Shaping a minibinder for the ATP synthase epsilon chain

The target is the epsilon chain of ATP synthase from Clostridia, a subunit of the enzyme's central stalk.

Target sequence: MPTFFLEVLTPERKFFSGEAEEVIFRSVDGEIGILAMHAPTVVAVDVGPLKIKADGKWSEALVTEGFAEIMPDKVIILTDTAEYPEEIDINRAKAAKDRAEERLQKQLSQLEYARSKTALARAMARLKITNPK

Starting design, a 71-residue minibinder: SEERERIAKLLRQMAEELIKIHEEIMELKDVDDPARKEKVEEWRELLSEMNRILRSGNGGYSLAFYFRIRQ

Predicted complex (target, then binder):
Amino acid sequence: MPTFFLEVLTPERKFFSGEAEEVIFRSVDGEIGILAMHAPTVVAVDVGPLKIKADGKWSEALVTEGFAEIMPDKVIILTDTAEYPEEIDINRAKAAKDRAEERLQKQLSQLEYARSKTALARAMARLKITNPK
Amino acid sequence: SEERERIAKLLRQMAEELIKIHEEIMELKDVDDPARKEKVEEWRELLSEMNRILRSGNGGYSLAFYFRIRQ
Repeated sequence: MPTFFLEVLTPERKFFSGEAEEVIFRSVDGEIGILAMHAPTVVAVDVGPLKIKADGKWSEALVTEGFAEIMPDKVIILTDTAEYPEEIDINRAKAAKDRAEERLQKQLSQLEYARSKTALARAMARLKITNPK
Repeated sequence: SEERERIAKLLRQMAEELIKIHEEIMELKDVDDPARKEKVEEWRELLSEMNRILRSGNGGYSLAFYFRIRQ
């Protein structure tokens, strides 16, 4: 099976980098399948499944809107997010955990600040320091 | 057509710029580094402009935007 070099890049990682036999993704007019030796072109990538056949095996990811540069021996896909199904569940759990931790830290900081102001006022009174009127 | 070929050349140049920016982001290991965050925003803005050009025909072209992010 002829192959081409496939890279799928997001701002945060190289999502895929290696030899591929086929890549399938959604574009403006529907699903597009790319094989080795495709004539040079540029196409839009729509939100949806990205399917990669490598080493005789298919894998599927979810991607956001992006861009594909296609050449006979290389395909580069540029997208904002790309995730395998197992990562989607994990990343949602991480995001929910991070939001919960941020809310807790904010609440604790607000409470600590309020307590610190009261404690300072009592300390100044105890030391007989005159507060501005 | 000549217009379509010119647009394709521009998009390929913008794609090469995205690849360079991606390499710069990968070199900055700390995700909280302001320089890294700035490059991620540049990447996203350029990709958004590329998508606008692709989907609108002539509508999204802006060479000035491209040069602004490469100062």

The target's site is mostly strands, with a hydrophobic patch that includes L9, V42, A44, F67, I76 and L78. Neighboring loops supply P11 and the acidic E12, D46, E65 and D80. The binder lays its first two helices across this surface.

Every structure and every effect on binding here is computed, not measured. Each round mutates the binder and compares the result with the working design, the best one so far.

1. Binder L47, in helix 2, rests on target G66, L78 and T79. Would dropping L47N from the panel mean missing a better binder? No, predicted binding declines. The asparagine only grazes the surrounding target residues, and binder W43 loses target T10. A shorter, polar side chain probably fills this space poorly.

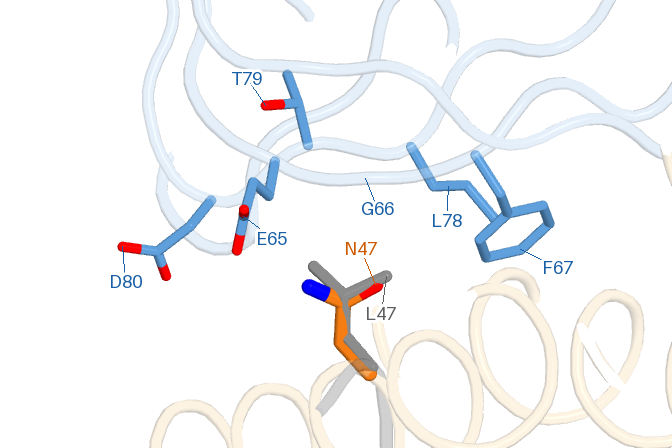
L47N near target G66, L78 and T79, with the old side chain gray, the new one orange and target residues blue. Each close-up shows one of several predicted models, with close polar atoms joined by dashes; the text follows the consensus of the predictions, so the two can differ.

2. In helix 1, binder L11 touches target F67, L18 touches target L78, and E16 has no steady partner. What does L11Q+E16Y+L18K do to binding? It weakens predicted binding sharply. Q11 lies against target V42, K18 meets target F67, and Y16 finds nothing. Putting two polar side chains on a greasy patch is a plausible cost, though the mutations can't be separated.

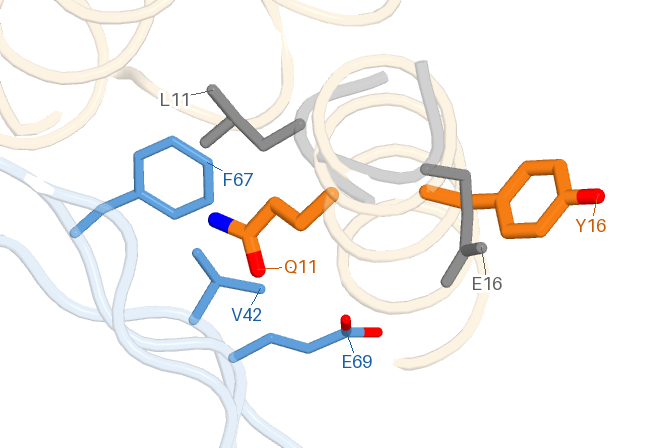
L11Q and E16Y with target V42, F67 and E69.

3. Does L11F, which enlarges that same leucine beside target F67, compromise binding? Yes, in the model it does. The phenylalanine settles on target V42 instead, while binder L18 picks up target F67. Hydrophobicity alone seems insufficient here, and leucine's shape may simply fit better.

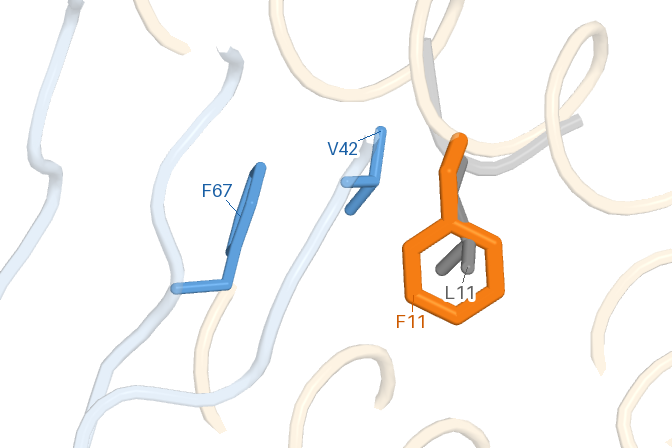
L11F with target V42 and F67.

4. If L47Y replaced the leucine over target G66, L78 and T79, would the binder lose grip? Yes, its predicted grip loosens greatly. The tyrosine hydrogen-bonds to the backbone of target E65 and D80, but the pose shifts and contacts with target T10 and P11 are lost. The ring is probably too large for the space.

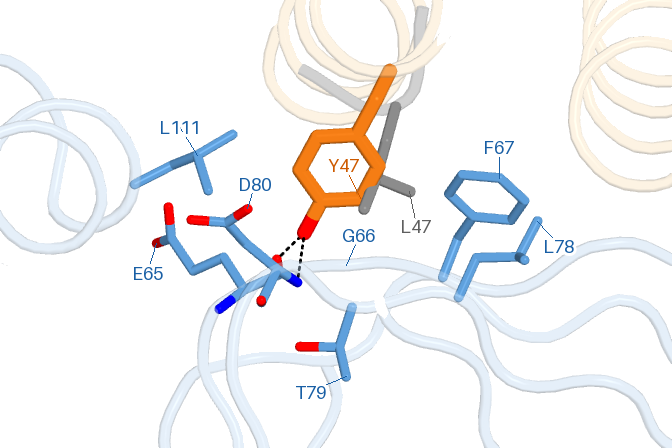
L47Y near target E65, G66 and D80, with the old binder laid onto the new pose.

5. Binder H22, in helix 1, touches target L9, P11 and K14 and hydrogen-bonds to the backbone of T10 and R13. Is binding lost with H22Q? No, the model shows a gain, and H22Q joins the working design. Glutamine keeps both backbone bonds and the P11 contact, while binder R36 forms a salt bridge with target E12. A flexible amide may suit this turn better than a rigid ring.

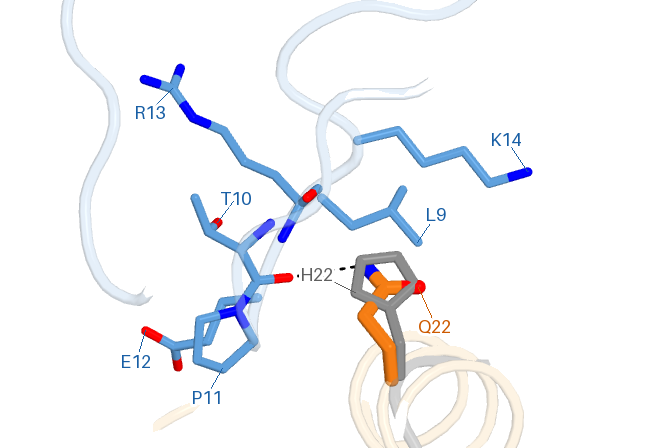
H22Q beside target residues L9 through K14.

6. Along helix 2, binder R36 pairs with target E12, L47 sits on target G66 and T79, and R55 pairs with target D46 and bonds to V45's backbone. Is binding impaired by R36N+L47Y+R55E? Yes, severely, by prediction. The model can't place the binder with confidence, so there are no new contacts to read. L47Y is already costly alone, and losing two arginines that face acids could add to the damage.

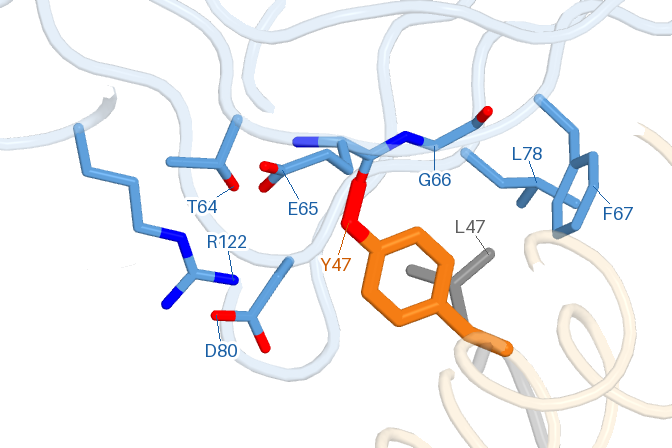
L47Y with target E65, G66, L78 and D80.

7. Binder Y66, in helix 3, has no steady target contact. Would skipping Y66T mean missing a better binder? No, it is expected to bind about the same, so the working design stands. The threonine merely brushes target E31 and I32, consistent with a position outside the main interface.

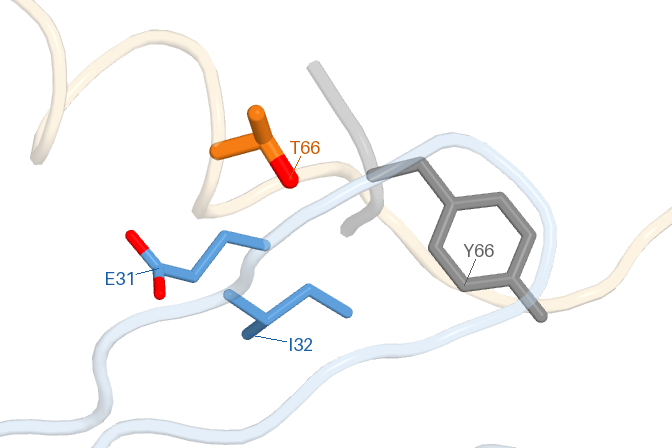
Y66T near target E31 and I32, with the old binder laid onto the new pose.

8. Binder L18 leans on target L78, N51 in helix 2 meets target G66, and Y66 has no regular partner. What does L18A+N51V+Y66H do to binding? It strengthens predicted binding, and all three are carried forward. V51 covers target E65 as well as G66, A18 hardly reaches target L78, and H66 stays clear. Binder L47 regains target L78, though R55 loses its backbone bond. Better packing along helix 2 may explain the gain, but no one mutation can take the credit.

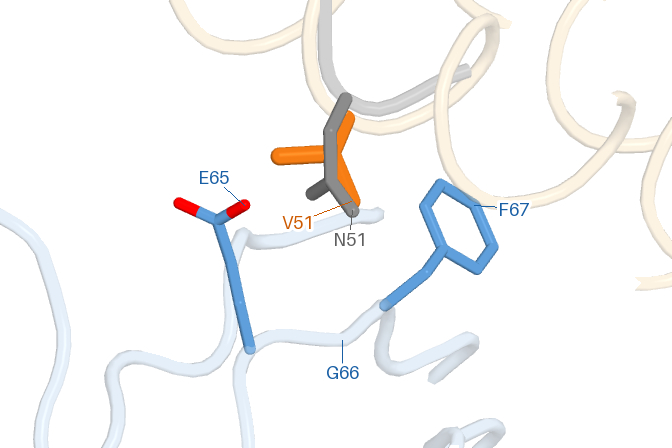
N51V with target E65, G66 and F67.

9. With binder L47 again on target G66, L78 and T79, does L47N compromise the updated working design? Yes, predicted binding falls. As in round 1, asparagine makes only glancing contacts and binder W43 loses target T10. The preference for leucine appears to survive the nearby changes.

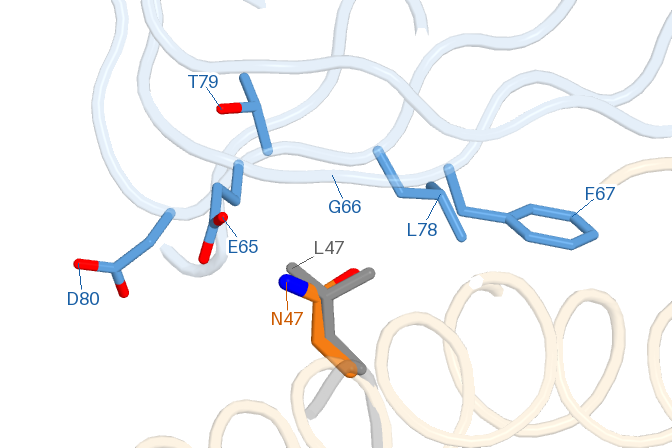
L47N amid target G66, L78, T79 and D80.

10. In helix 2, binder W43 spans target T10, P11, L78 and T79, L47 adjoins it, and L54 covers target V43, A44 and F67. Would a W43F+L47N+L54I variant lose grip? Yes, its modelled grip loosens. F43 gives up target T79, N47 scarcely touches its neighbors, and I54 keeps the leucine's partners. L47N could account for the decline alone, so this says little about W43F.

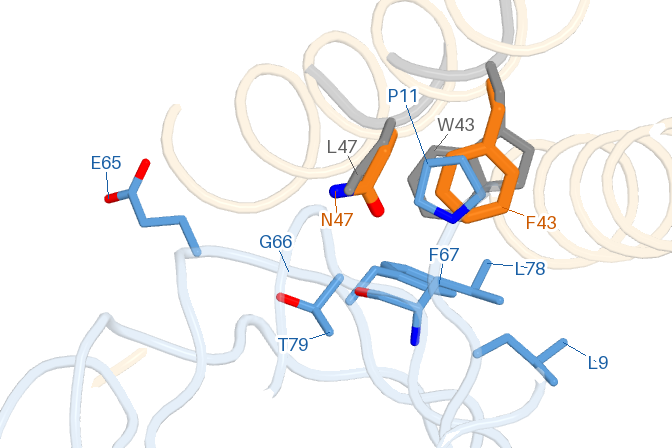
W43F and L47N with target P11, G66, L78 and T79.

11. Binder R36 and R44 form salt bridges with target E12 and D80, while L54 lies on target V43, A44 and F67. Is binding lost with R36H+R44S+L54G? Yes, computed binding declines. H36 still touches E12 and S44 hydrogen-bonds to D80, but both salt bridges disappear, and G54 only skims A44. Lost charge pairing, lost packing and glycine's tendency to loosen helices could all contribute.

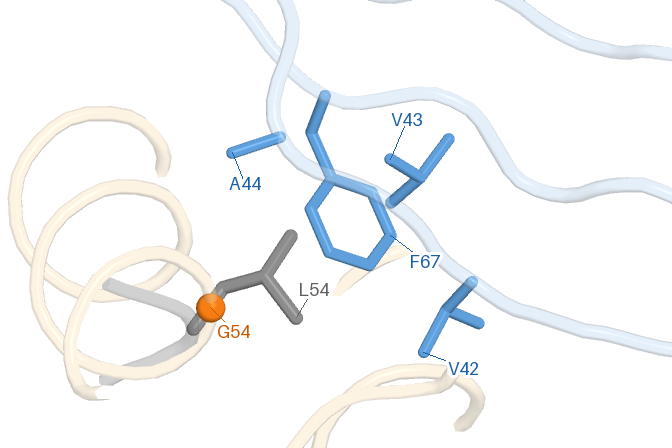
L54G with target V42, V43, A44 and F67.

12. Is binding impaired by L54I alone, at the leucine covering target V43, A44 and F67? No, it is predicted to be preserved, and the working design keeps leucine. Isoleucine holds the same partners and adds target V42. This spot seems to accept either shape of a medium-sized hydrophobic side chain.

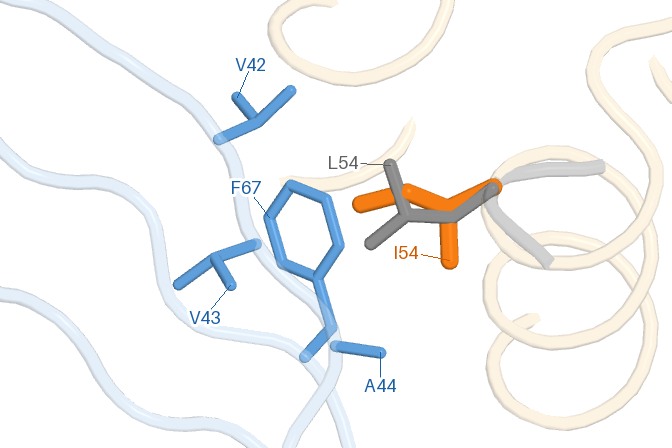
L54I against target V42, V43, A44 and F67.

13. Binder L11 touches target F67, I25 in helix 1 rests on target P11 and E12, and R44 pairs with target D80. Would leaving out L11F+I25K+R44N mean missing a better binder? No, predicted binding drops steeply. K25 gains a salt bridge to E12 and a bond to P11's backbone, but F11 moves to target V42 and N44 hardly reaches D80. Binder Q22 and M26 also let go of target R13. The new polar contacts apparently can't offset these losses.

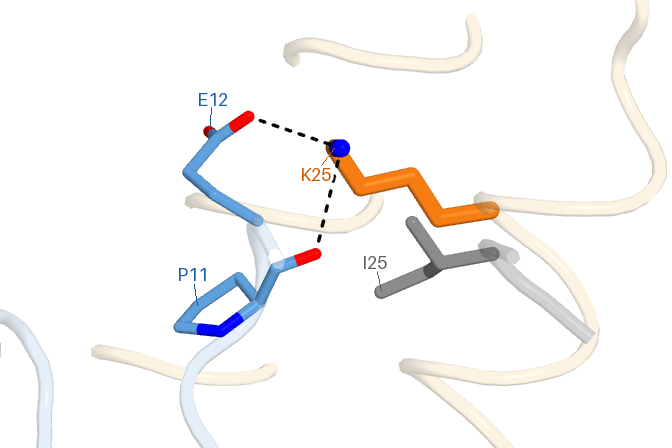
I25K with target P11 and E12.

14. The binder has its own F67, in a loop with no steady target contact. What does F67W do to binding? Nothing notable in the prediction, so it isn't adopted. The tryptophan just grazes target T41, probably too lightly to matter.

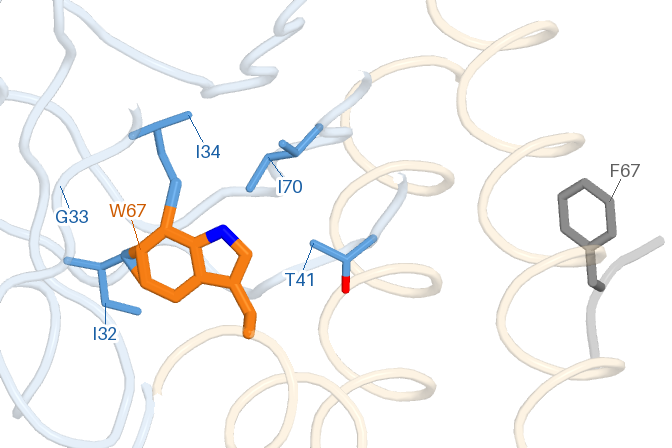
Binder F67W near target I32, I34 and T41, with the old binder laid onto the new pose.

15. Binder L11 meets target F67, A15 in helix 1 brushes target F67, E69 and L78, and L47 sits on target G66, L78 and T79. Does L11M+A15F+L47W compromise binding? Yes, the predicted loss is large. F15 spreads over the hydrophobic patch and W47 bonds to target E65's backbone, but M11 has no steady contact. The pose shifts, and binder W43 loses target T10 and L78. As with L47Y, extra bulk may be prying the helices out of place.

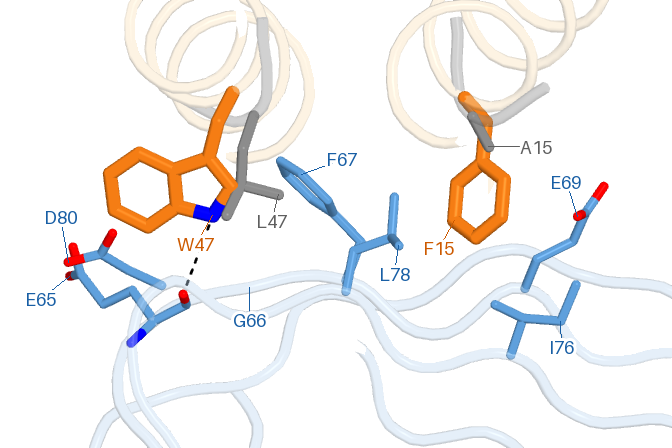
L47W and A15F with target E65, F67, I76 and L78.

16. Binder L11, I25 and R44 hold target F67, the P11–E12 turn and D80, respectively. If L11I+I25W+R44M were made, would it lose grip? Yes, the model has it loosening greatly. I11 keeps F67 and adds target V42, but W25 loses P11, and M44 touches D80 without a salt bridge. Binder Q22 and M26 again release target R13, which suggests that disturbing this turn is part of the cost.

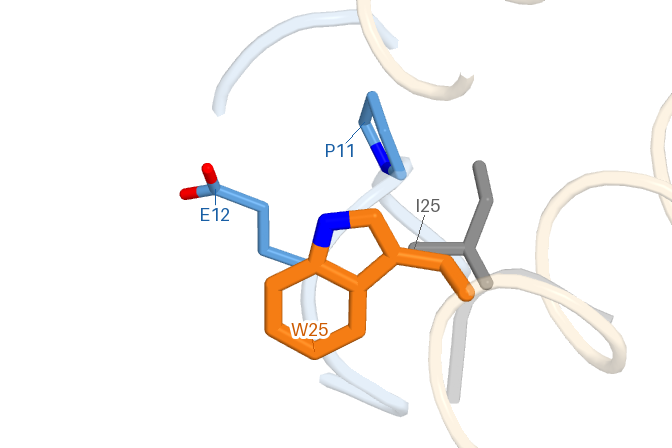
I25W with target P11 and E12.

17. Binder A18 skims target L78, Q22 bonds to the backbone of target T10 and R13, and R44 pairs with target D80. Is binding lost with A18R+Q22L+R44Q? No, predicted binding holds about level, and the working design is unchanged. In a shifted pose, R18 lies on target F67, L22 nestles against target L9, T10, P11 and L78, and Q44 hydrogen-bonds to D80. New packing may compensate for the missing backbone bonds and salt bridge.

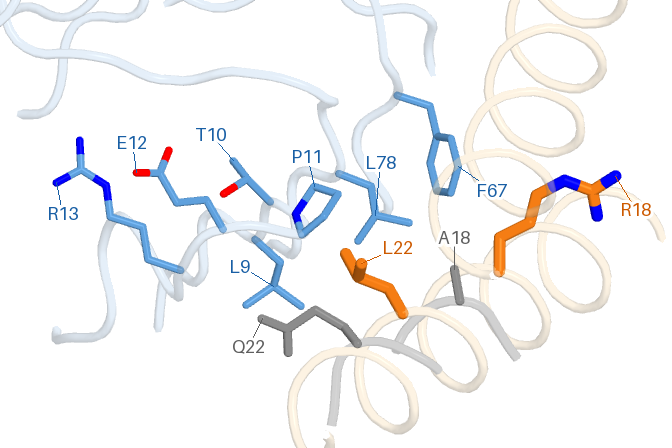
Q22L and A18R with target L9, P11, F67 and L78.

18. Binder I25 rests on target P11 and E12, R36 pairs with that E12, and L47 covers target G66, L78 and T79. Is binding impaired by I25S+R36Q+L47M? Yes, heavily, in the model. S25 trades packing for a bond to P11's backbone, Q36 barely reaches E12, and M47 swaps T79 for target F67 as the pose shifts. Weakening the hold on the turn and the central patch together is a likely cause.

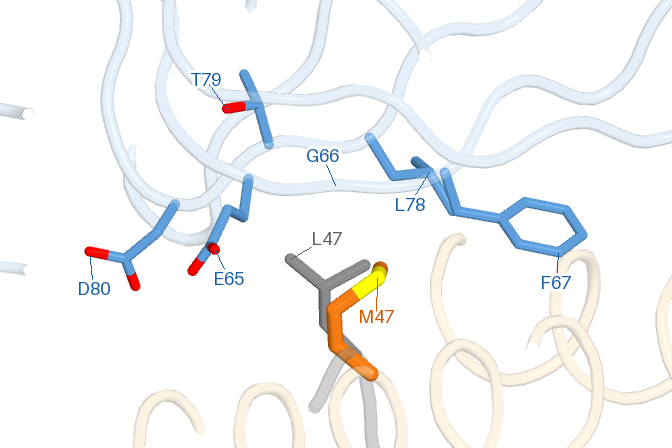
L47M with target G66, F67, L78 and T79.

19. Binder L63, in helix 3, makes no steady target contact. Would dropping L63V mean missing a better binder? No, predicted binding is about the same, and leucine stays. Valine doesn't engage the target either, which probably explains the indifference.

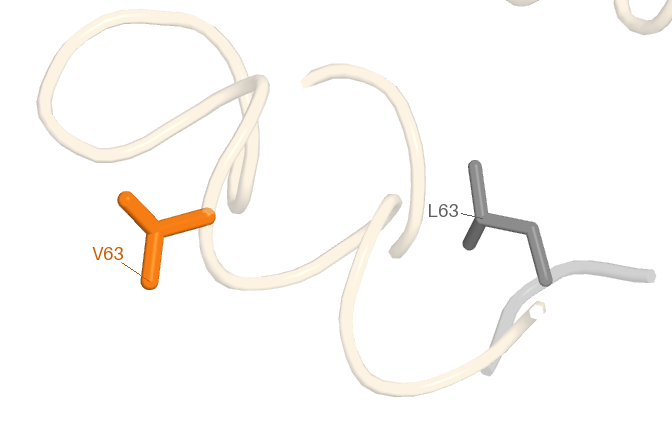
L63V with the old binder laid onto the new pose and no target residue close enough to draw.

The best design overall comes from round 8 and carries L18A+H22Q+N51V+Y66H. It is predicted to bind far better than the start, with a confidently modelled interface.

Final sequence: SEERERIAKLLRQMAEEAIKIQEEIMELKDVDDPARKEKVEEWRELLSEMVRILRSGNGGYSLAFHFRIRQ

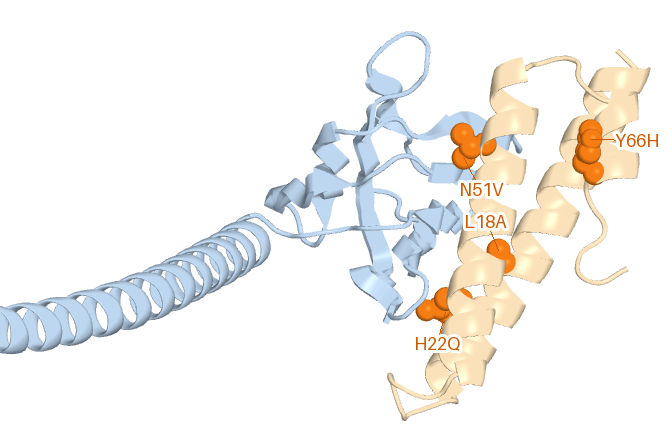
The whole final complex, with the target pale blue, the binder pale orange and the side chains that differ from the start as orange spheres.

So what does this target want? At the center, the predictions favor closely fitted hydrophobic side chains. The clearest case is binder L47 over target G66, L78 and T79, where both asparagine and tyrosine do worse alone. Leucine also beats phenylalanine at binder position 11, beside target F67, while position 54 takes leucine or isoleucine. Binder W43, M50 and V51 complete this surface, though none is tested alone.

At the target's T10–R13 turn, the predictions favor binder Q22 over histidine for bonding to the backbone, with I25 resting on target P11. Around the rim, binder R36, R44 and R55 pair with the target's acidic E12, D80, and D46 and E65, respectively. Their individual worth is uncertain, and R44 can be replaced in one combination without a predicted loss.

The results argue against large rings or a small polar residue at binder position 47, and against giving up snug packing just to add a hydrogen bond. The single mutations tried at binder positions 63, 66 and 67 barely move predicted binding, leaving helices 1 and 2 as the place to work.